Mutations in a minibinder designed against a polymer-forming cytoskeletal protein

Sequence of the target, a polymer-forming cytoskeletal protein: MPKNERLEEKMDTVLGAGSEIEGTISVRGGMRIDGKFKGNLNVQGTLVVGKTGNLDGEIHAKEAVIGGILKGTVRIDEKIEFQSGATFEGELVCKGLIVQEGVKFDGTCSMSKREVIHPVPEKKE

Sequence of the starting minibinder: SGALRPHVLPLNLVVRDKRTGEVEVLPVQVLFPARSDAEVERKARRGRRAIYALLRPNYDILQ

The two are predicted to dock like this:
Amino acid sequence: MPKNERLEEKMDTVLGAGSEIEGTISVRGGMRIDGKFKGNLNVQGTLVVGKTGNLDGEIHAKEAVIGGILKGTVRIDEKIEFQSGATFEGELVCKGLIVQEGVKFDGTCSMSKREVIHPVPEKKE
Amino acid sequence: SGALRPHVLPLNLVVRDKRTGEVEVLPVQVLFPARSDAEVERKARRGRRAIYALLRPNYDILQ
Repeated sequence: MPKNERLEEKMDTVLGAGSEIEGTISVRGGMRIDGKFKGNLNVQGTLVVGKTGNLDGEIHAKEAVIGGILKGTVRIDEKIEFQSGATFEGELVCKGLIVQEGVKFDGTCSMSKREVIHPVPEKKE
Repeated sequence: SGALRPHVLPLNLVVRDKRTGEVEVLPVQVLFPARSDAEVERKARRGRRAIYALLRPNYDILQ
């Protein structure tokens, strides 16, 4: 079955409330987490952590919306939004940061644009 | 007390990266609902404090 085709057509990987998974997951599309996940997560699209979600580990996504608990080392290629009631603990790298009221942070954030680009000398006459 | 209304506080922080020495503008926003000017002021201050605490290990906040 061409599972990759379905993921590309939808935000279609969901870890439901009451689920608990530990391991390594890579998703081409978007992913929603309403249960507990611990480990390594790579989401090429949008990561959504619902209010009941609890995500702990090394996380990479293109964009993210966090309504629940996020812990660990997190790299977001573009913007991340923390919704009211969310908590974050650890180290965050992103390019845009949106924070609703009532978010609890215990950690640090770097918003660097230079991780992949080196200055190239201009030619001189 | 008036109706609960959404507020967007664009911080657009001017910072110096402690590791590179580079000065840059960070696109940061704080969102909150509020019913009065007093509530707006309180929530804006709280949001700024949380953001500064998160950023200051890596940045000097200039503006």

All structures and outcomes described here were predicted computationally, and none was tested by experiment.

The first variant, L55F, came out ahead of the starting design in the prediction. In the binder's helix, L55 had touched only target C109, whereas phenylalanine also reached target L97 and M111. Binder V28 lost its contact with M111, but the larger ring probably filled this hydrophobic patch more completely. The variant became the current lead.

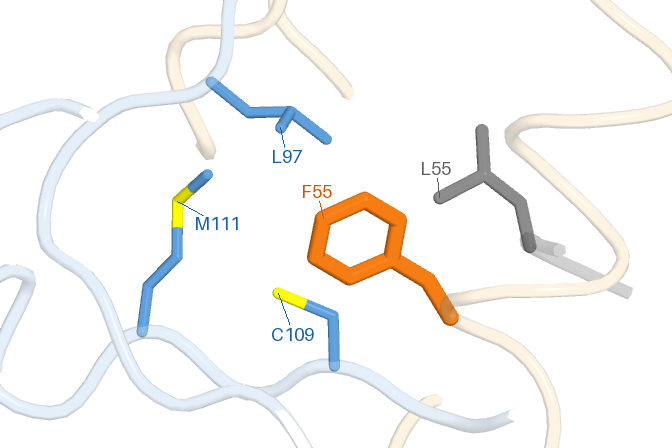
L55F is shown with the old side chain in gray, the new one in orange, and target L97, C109 and M111 in blue. These views use one predicted model apiece and draw its polar contacts as dashes; the discussion ignores those that don't recur across predictions.

L26D fell far behind the current lead. At this binder strand position, aspartate kept the leucine's contact with target M111 and added a salt bridge to target K113, while binder E24 and L54 gained contacts with target K113 and G107, respectively. These additions apparently could not offset placing a charge against methionine.

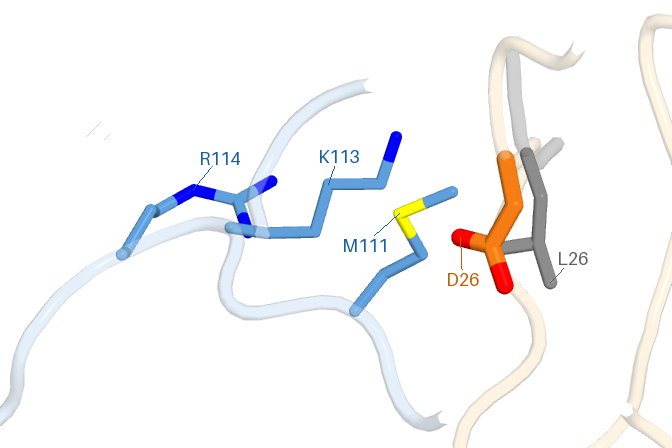
L26D is shown with target M111, K113 and R114.

The more conservative L26I also came out far behind in the prediction. Isoleucine lay against target M111 just as leucine had, so the contacts did not explain the result. Side-chain shape may have mattered here as well as hydrophobicity.

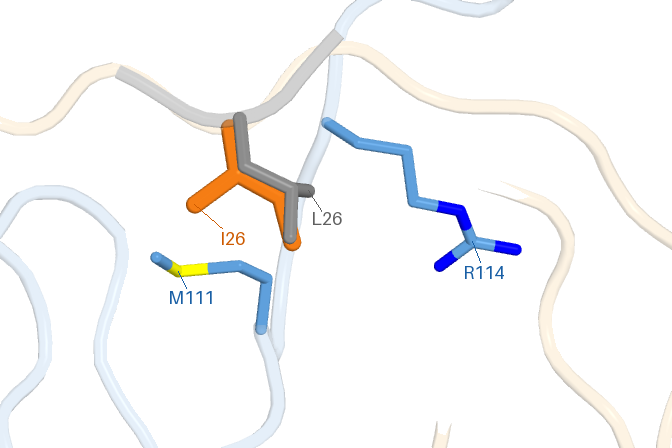
L26I appears beside target M111 and R114.

F32H+L54F finished far behind, and the binder could not be placed reliably on the target. In the current lead, strand residue F32 rested against target E101, and helix residue L54 against target F105, T108 and C109. A rigid ring at position 54 may have crowded that surface, although the two mutations were not separated.

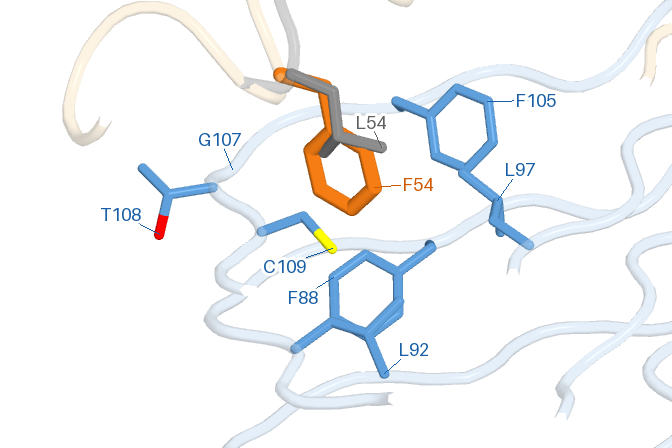
L54F is shown among target residues including L97, F105, T108 and C109.

The prediction put E24Y+L26Q+L54M far behind as well, with no dependable binding geometry. Binder E24 had only grazed target M111, whereas L26 had leaned on it and L54 had covered the surface around target F105. Replacing the leucines was therefore a plausible, though unisolated, cause.

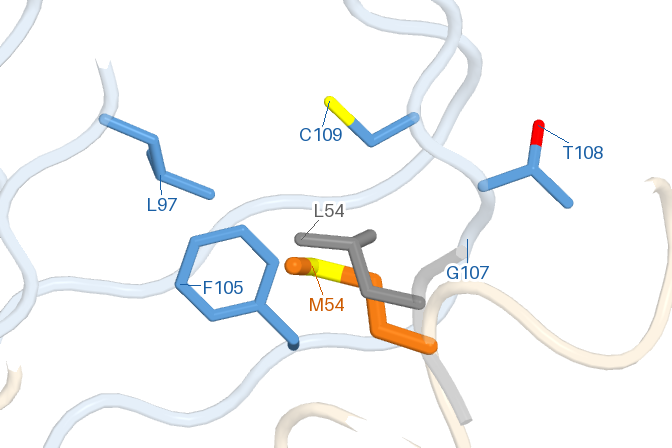
L54M is drawn with target L97, F105, G107, T108 and C109.

V28F+Q29M came out far behind and yielded no trustworthy complex. Both positions lay in the binder strand that paired with the target, where V28 touched target L97 and the Q29 backbone hydrogen-bonded to the backbones of target L97 and V99. Extra bulk at position 28 might have pushed the strands apart, but Q29M could also have contributed.

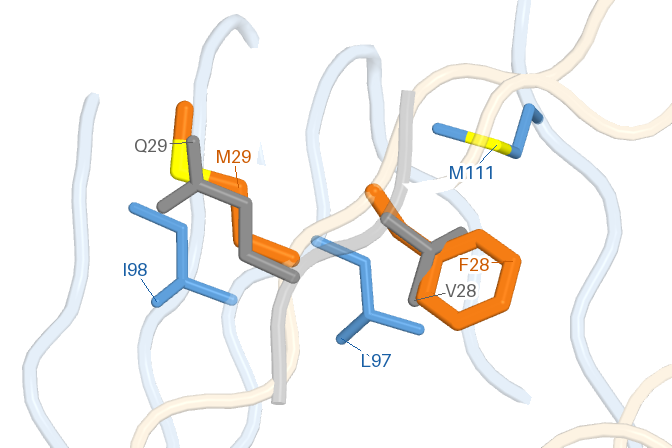
V28F+Q29M is shown with target L97, I98 and M111.

With L26F+F32H, the design again landed far behind the current lead. Its placement was too uncertain to show what became of the contacts of binder L26 with target M111 and binder F32 with target E101. Both variants containing F32H had now lacked a reliable complex, but each carried another mutation.

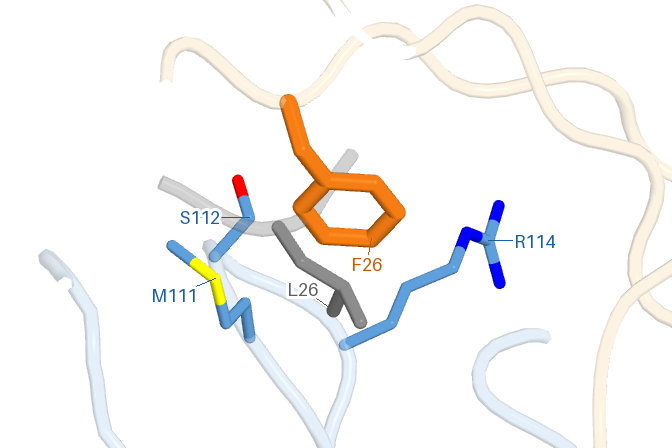
L26F appears with target M111, S112 and R114.

E24Y+L31Y+L54I trailed by a wide margin in the prediction. Binder Y31 preserved the leucine's contacts with target I98 and Q100 and its backbone hydrogen bonds to target V99 and E101. Binder Y24 brushed the target's C-terminal tail, and binder V25 gained a contact there with I117. In the helix, I54 retained target F105 and C109 but lost T108, which may have been part of the cost.

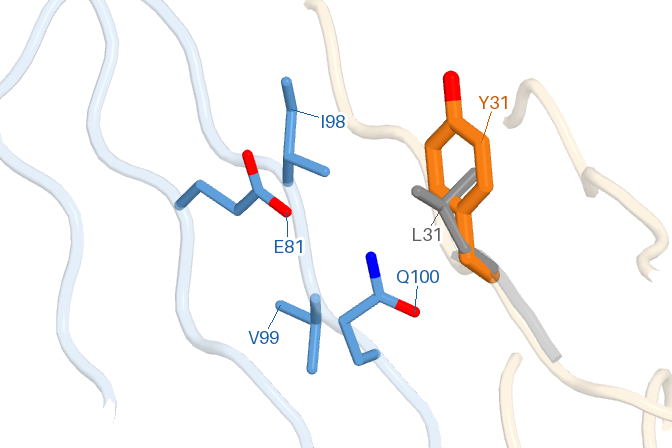
L31Y is shown with target E81, I98, V99 and Q100.

On its own, V28N came out far behind. Valine had sat firmly against target L97, whereas asparagine only skimmed target L97 and M111. A polar amide was probably ill suited to this hydrophobic patch, and asparagine also favors strand conformations less than valine does.

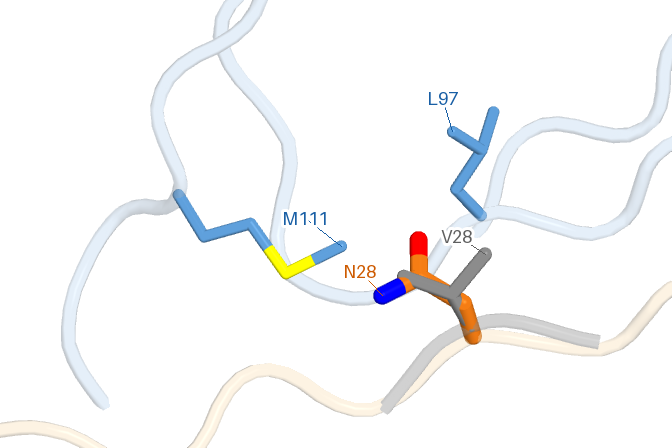
V28N is drawn beside target L97 and M111.

Q29I+L31K moved ahead in the prediction. Both binder positions kept their backbone pairing with the target. I29 added a contact with target I98, while K31 still lay along target I98 and Q100 and formed a new salt bridge with target E81. Lysine's long hydrocarbon stem apparently stood in for leucine while its charged tip reached the acid. Either mutation could have supplied the gain, and both joined L55F in the current lead.

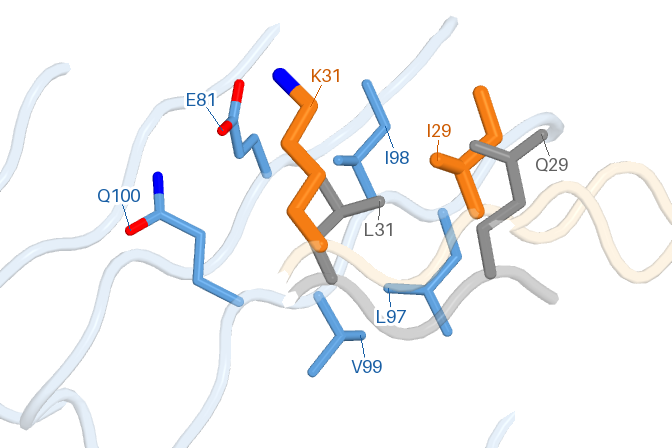
Q29I+L31K is shown with target E81, L97, I98, V99 and Q100.

V28M+K31L dropped far behind this new lead. Binder M28 still touched target L97, but restoring leucine at position 31 removed the salt bridge to target E81. The result was consistent with a useful charge pair, although methionine may also have fitted less well than valine.

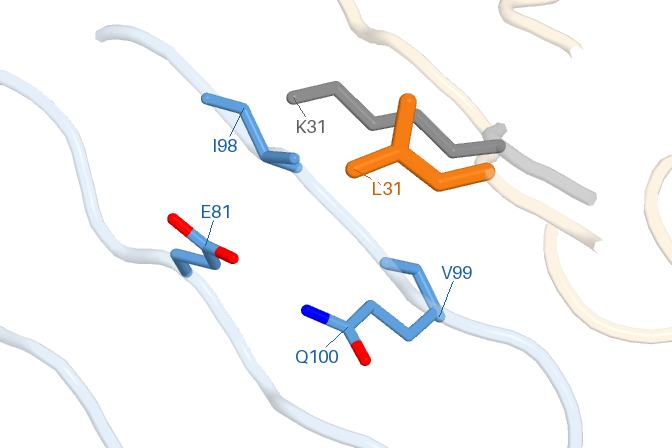
K31L appears with target E81, I98, V99 and Q100.

V23R+I29G+K31P came out far behind, without a credible bound arrangement. Binder V23 had made no persistent target contact, but I29 and K31 had paired with the target backbone from L97 to E101. Glycine is flexible and proline lacks a backbone amide hydrogen, so together they probably disrupted that pairing, besides removing the side chains that met target I98 and E81.

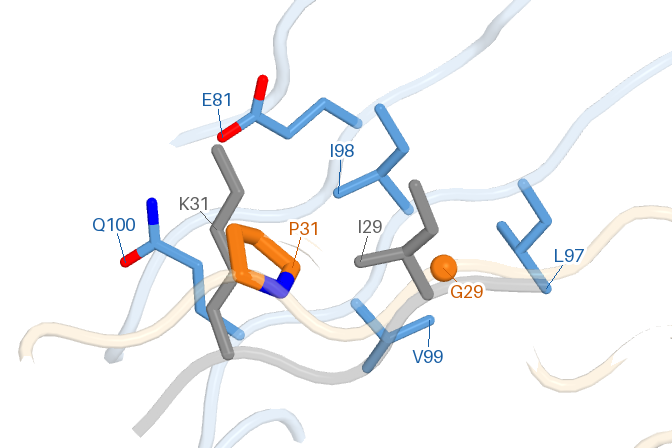
I29G+K31P is drawn with target E81, L97, I98, V99 and Q100.

For E22R+L26F+L54S, the prediction was likewise far behind the current lead. Binder F26 spread beyond target M111 to C94, K95, G96, C109 and S110, and binder E24 gained a contact with M111, but binder P27 and F55 lost theirs. Serine at binder position 54 kept target F105 and the backbone bond to C109 but no longer nestled against T108 and C109. Binder position 22 also lost target V116. The new contacts seemingly did not repay those surrendered.

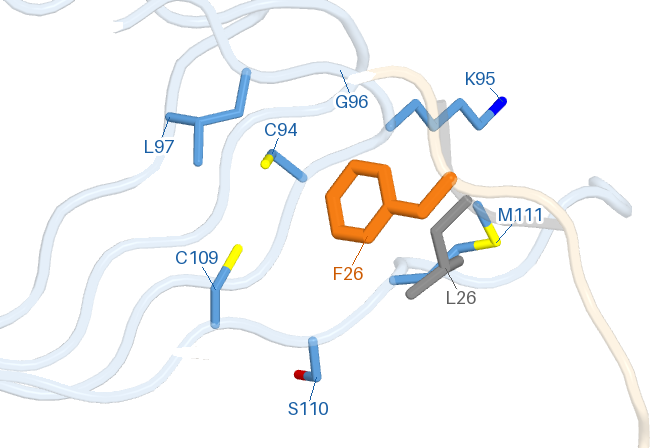
L26F is shown among target residues including C94, K95, G96, C109, S110 and M111.

P33D+A50K+N58L came out ahead in the prediction. In the binder's helix, A50 had no stable target contact in the current lead, whereas K50 lay against target F105 and hydrogen-bonded to the backbone of target V103. Binder L58 traded the asparagine's hydrogen bond to the target C109 backbone for contact with S110. In the binder strand, P33 had rested against target E101, and D33 made a backbone hydrogen bond to it, although this brought like charges close together. No single mutation could be credited, and all three were carried forward.

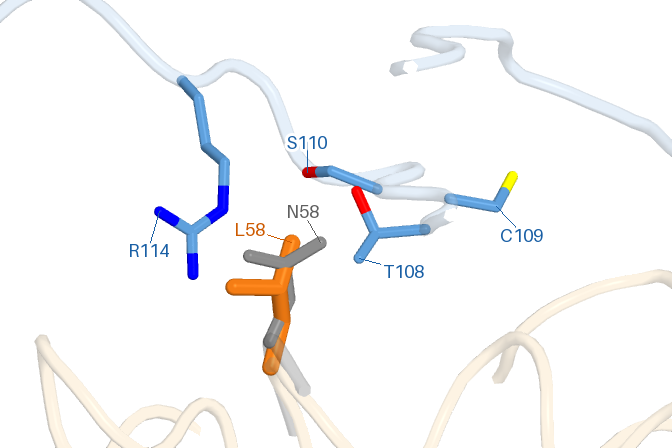
N58L appears with target T108, C109, S110 and R114.

I29V+L58Y fell behind the updated lead. Binder V29 kept the backbone pairing and the contact with target I98, and binder Y58 touched target C109 in addition to S110. The contacts gave no clear explanation, though the smaller valine may have covered I98 less fully.

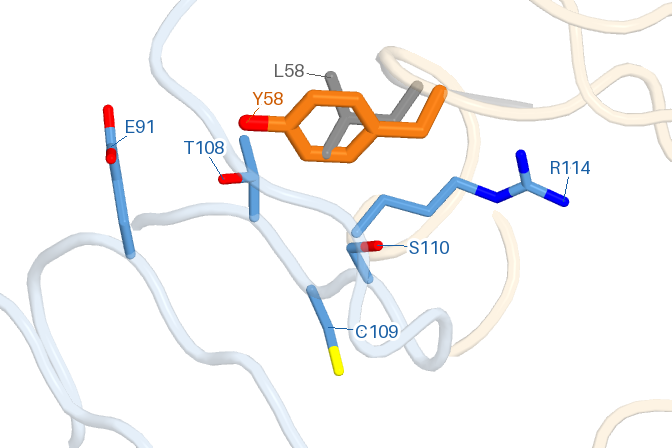
L58Y is shown with target E91, T108, C109, S110 and R114.

The prediction placed P27F behind the current lead. Proline, in the binder loop just before the pairing strand, had made a backbone hydrogen bond with target L97 and rested against target M111. Phenylalanine lost that bond and made only glancing contact with target G96, L97 and M111, suggesting that proline's rigidity had helped position the loop.

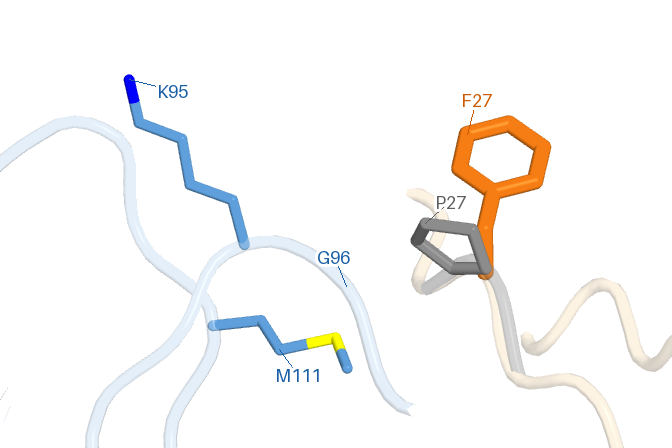
P27F is drawn with target K95, G96 and M111.

P27Y also came out behind. Tyrosine kept the backbone bond to target L97 but lost the contact with target M111. Because neither aromatic residue sat closely against M111, the loss of proline's fit there seemed a better shared explanation than the hydrogen bond.

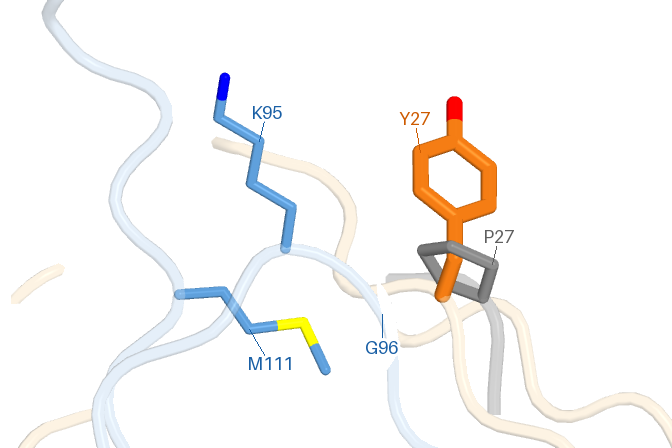
P27Y is drawn with target K95, G96 and M111.

I51K ended far behind in the prediction, and no reliable complex emerged. In the current lead, I51 projected from the binder's helix onto target V99. Lysine would probably have buried an unpaired charge against that hydrophobic side chain.

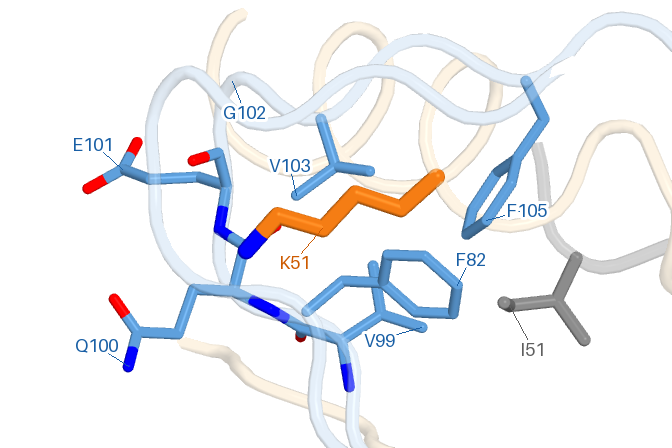
I51K is shown laid onto the earlier design's pose, with target residues including F82, V99, V103 and F105.

The best design overall was L55F+Q29I+L31K+P33D+A50K+N58L, which came out far ahead of the starting minibinder and had a confidently predicted interface.

Its sequence was: SGALRPHVLPLNLVVRDKRTGEVEVLPVIVKFDARSDAEVERKARRGRRKIYALFRPLYDILQ

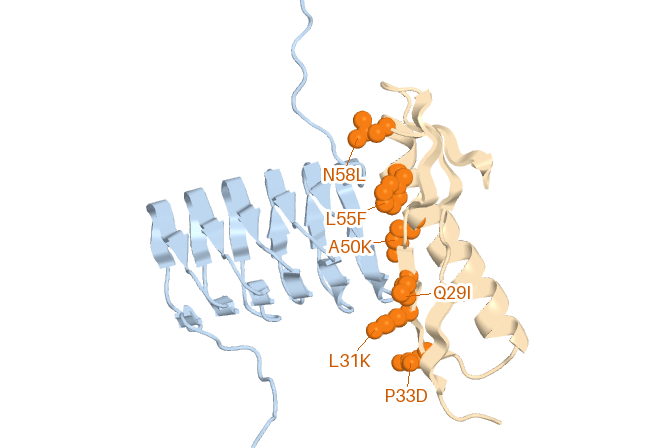
The whole final complex is shown with the target in pale blue, the binder in pale orange and the side chains that differ from the start as orange spheres.

Taken together, the predictions favored a binder that paired its backbone with target L97, V99 and E101 through positions 27, 29 and 31, and covered the adjacent hydrophobic surface with closely fitting side chains. Along that binder segment, they favored L26 and P27 against target M111, a compact V28 against target L97, I29 against target I98, and K31 within reach of target E81. In the binder's helix, they favored a hydrophobic I51 on target V99, L54 across target F105, T108 and C109, and an aromatic F55 spanning target L97, C109 and M111. Binder D33, K50 and L58 were supported only as a group, and the preferences at positions 29, 31, 32 and 54 also rested on combined mutations.

The predictions disfavored the polar or charged replacements tried at binder positions 26, 28 and 51, even isoleucine at 26, aromatic rings in place of P27, and a variant with glycine and proline in the pairing strand. Every variant that replaced binder F32 or L54 also fell far behind. An added salt bridge accompanied a predicted gain only where the existing hydrophobic fit and backbone pairing were preserved.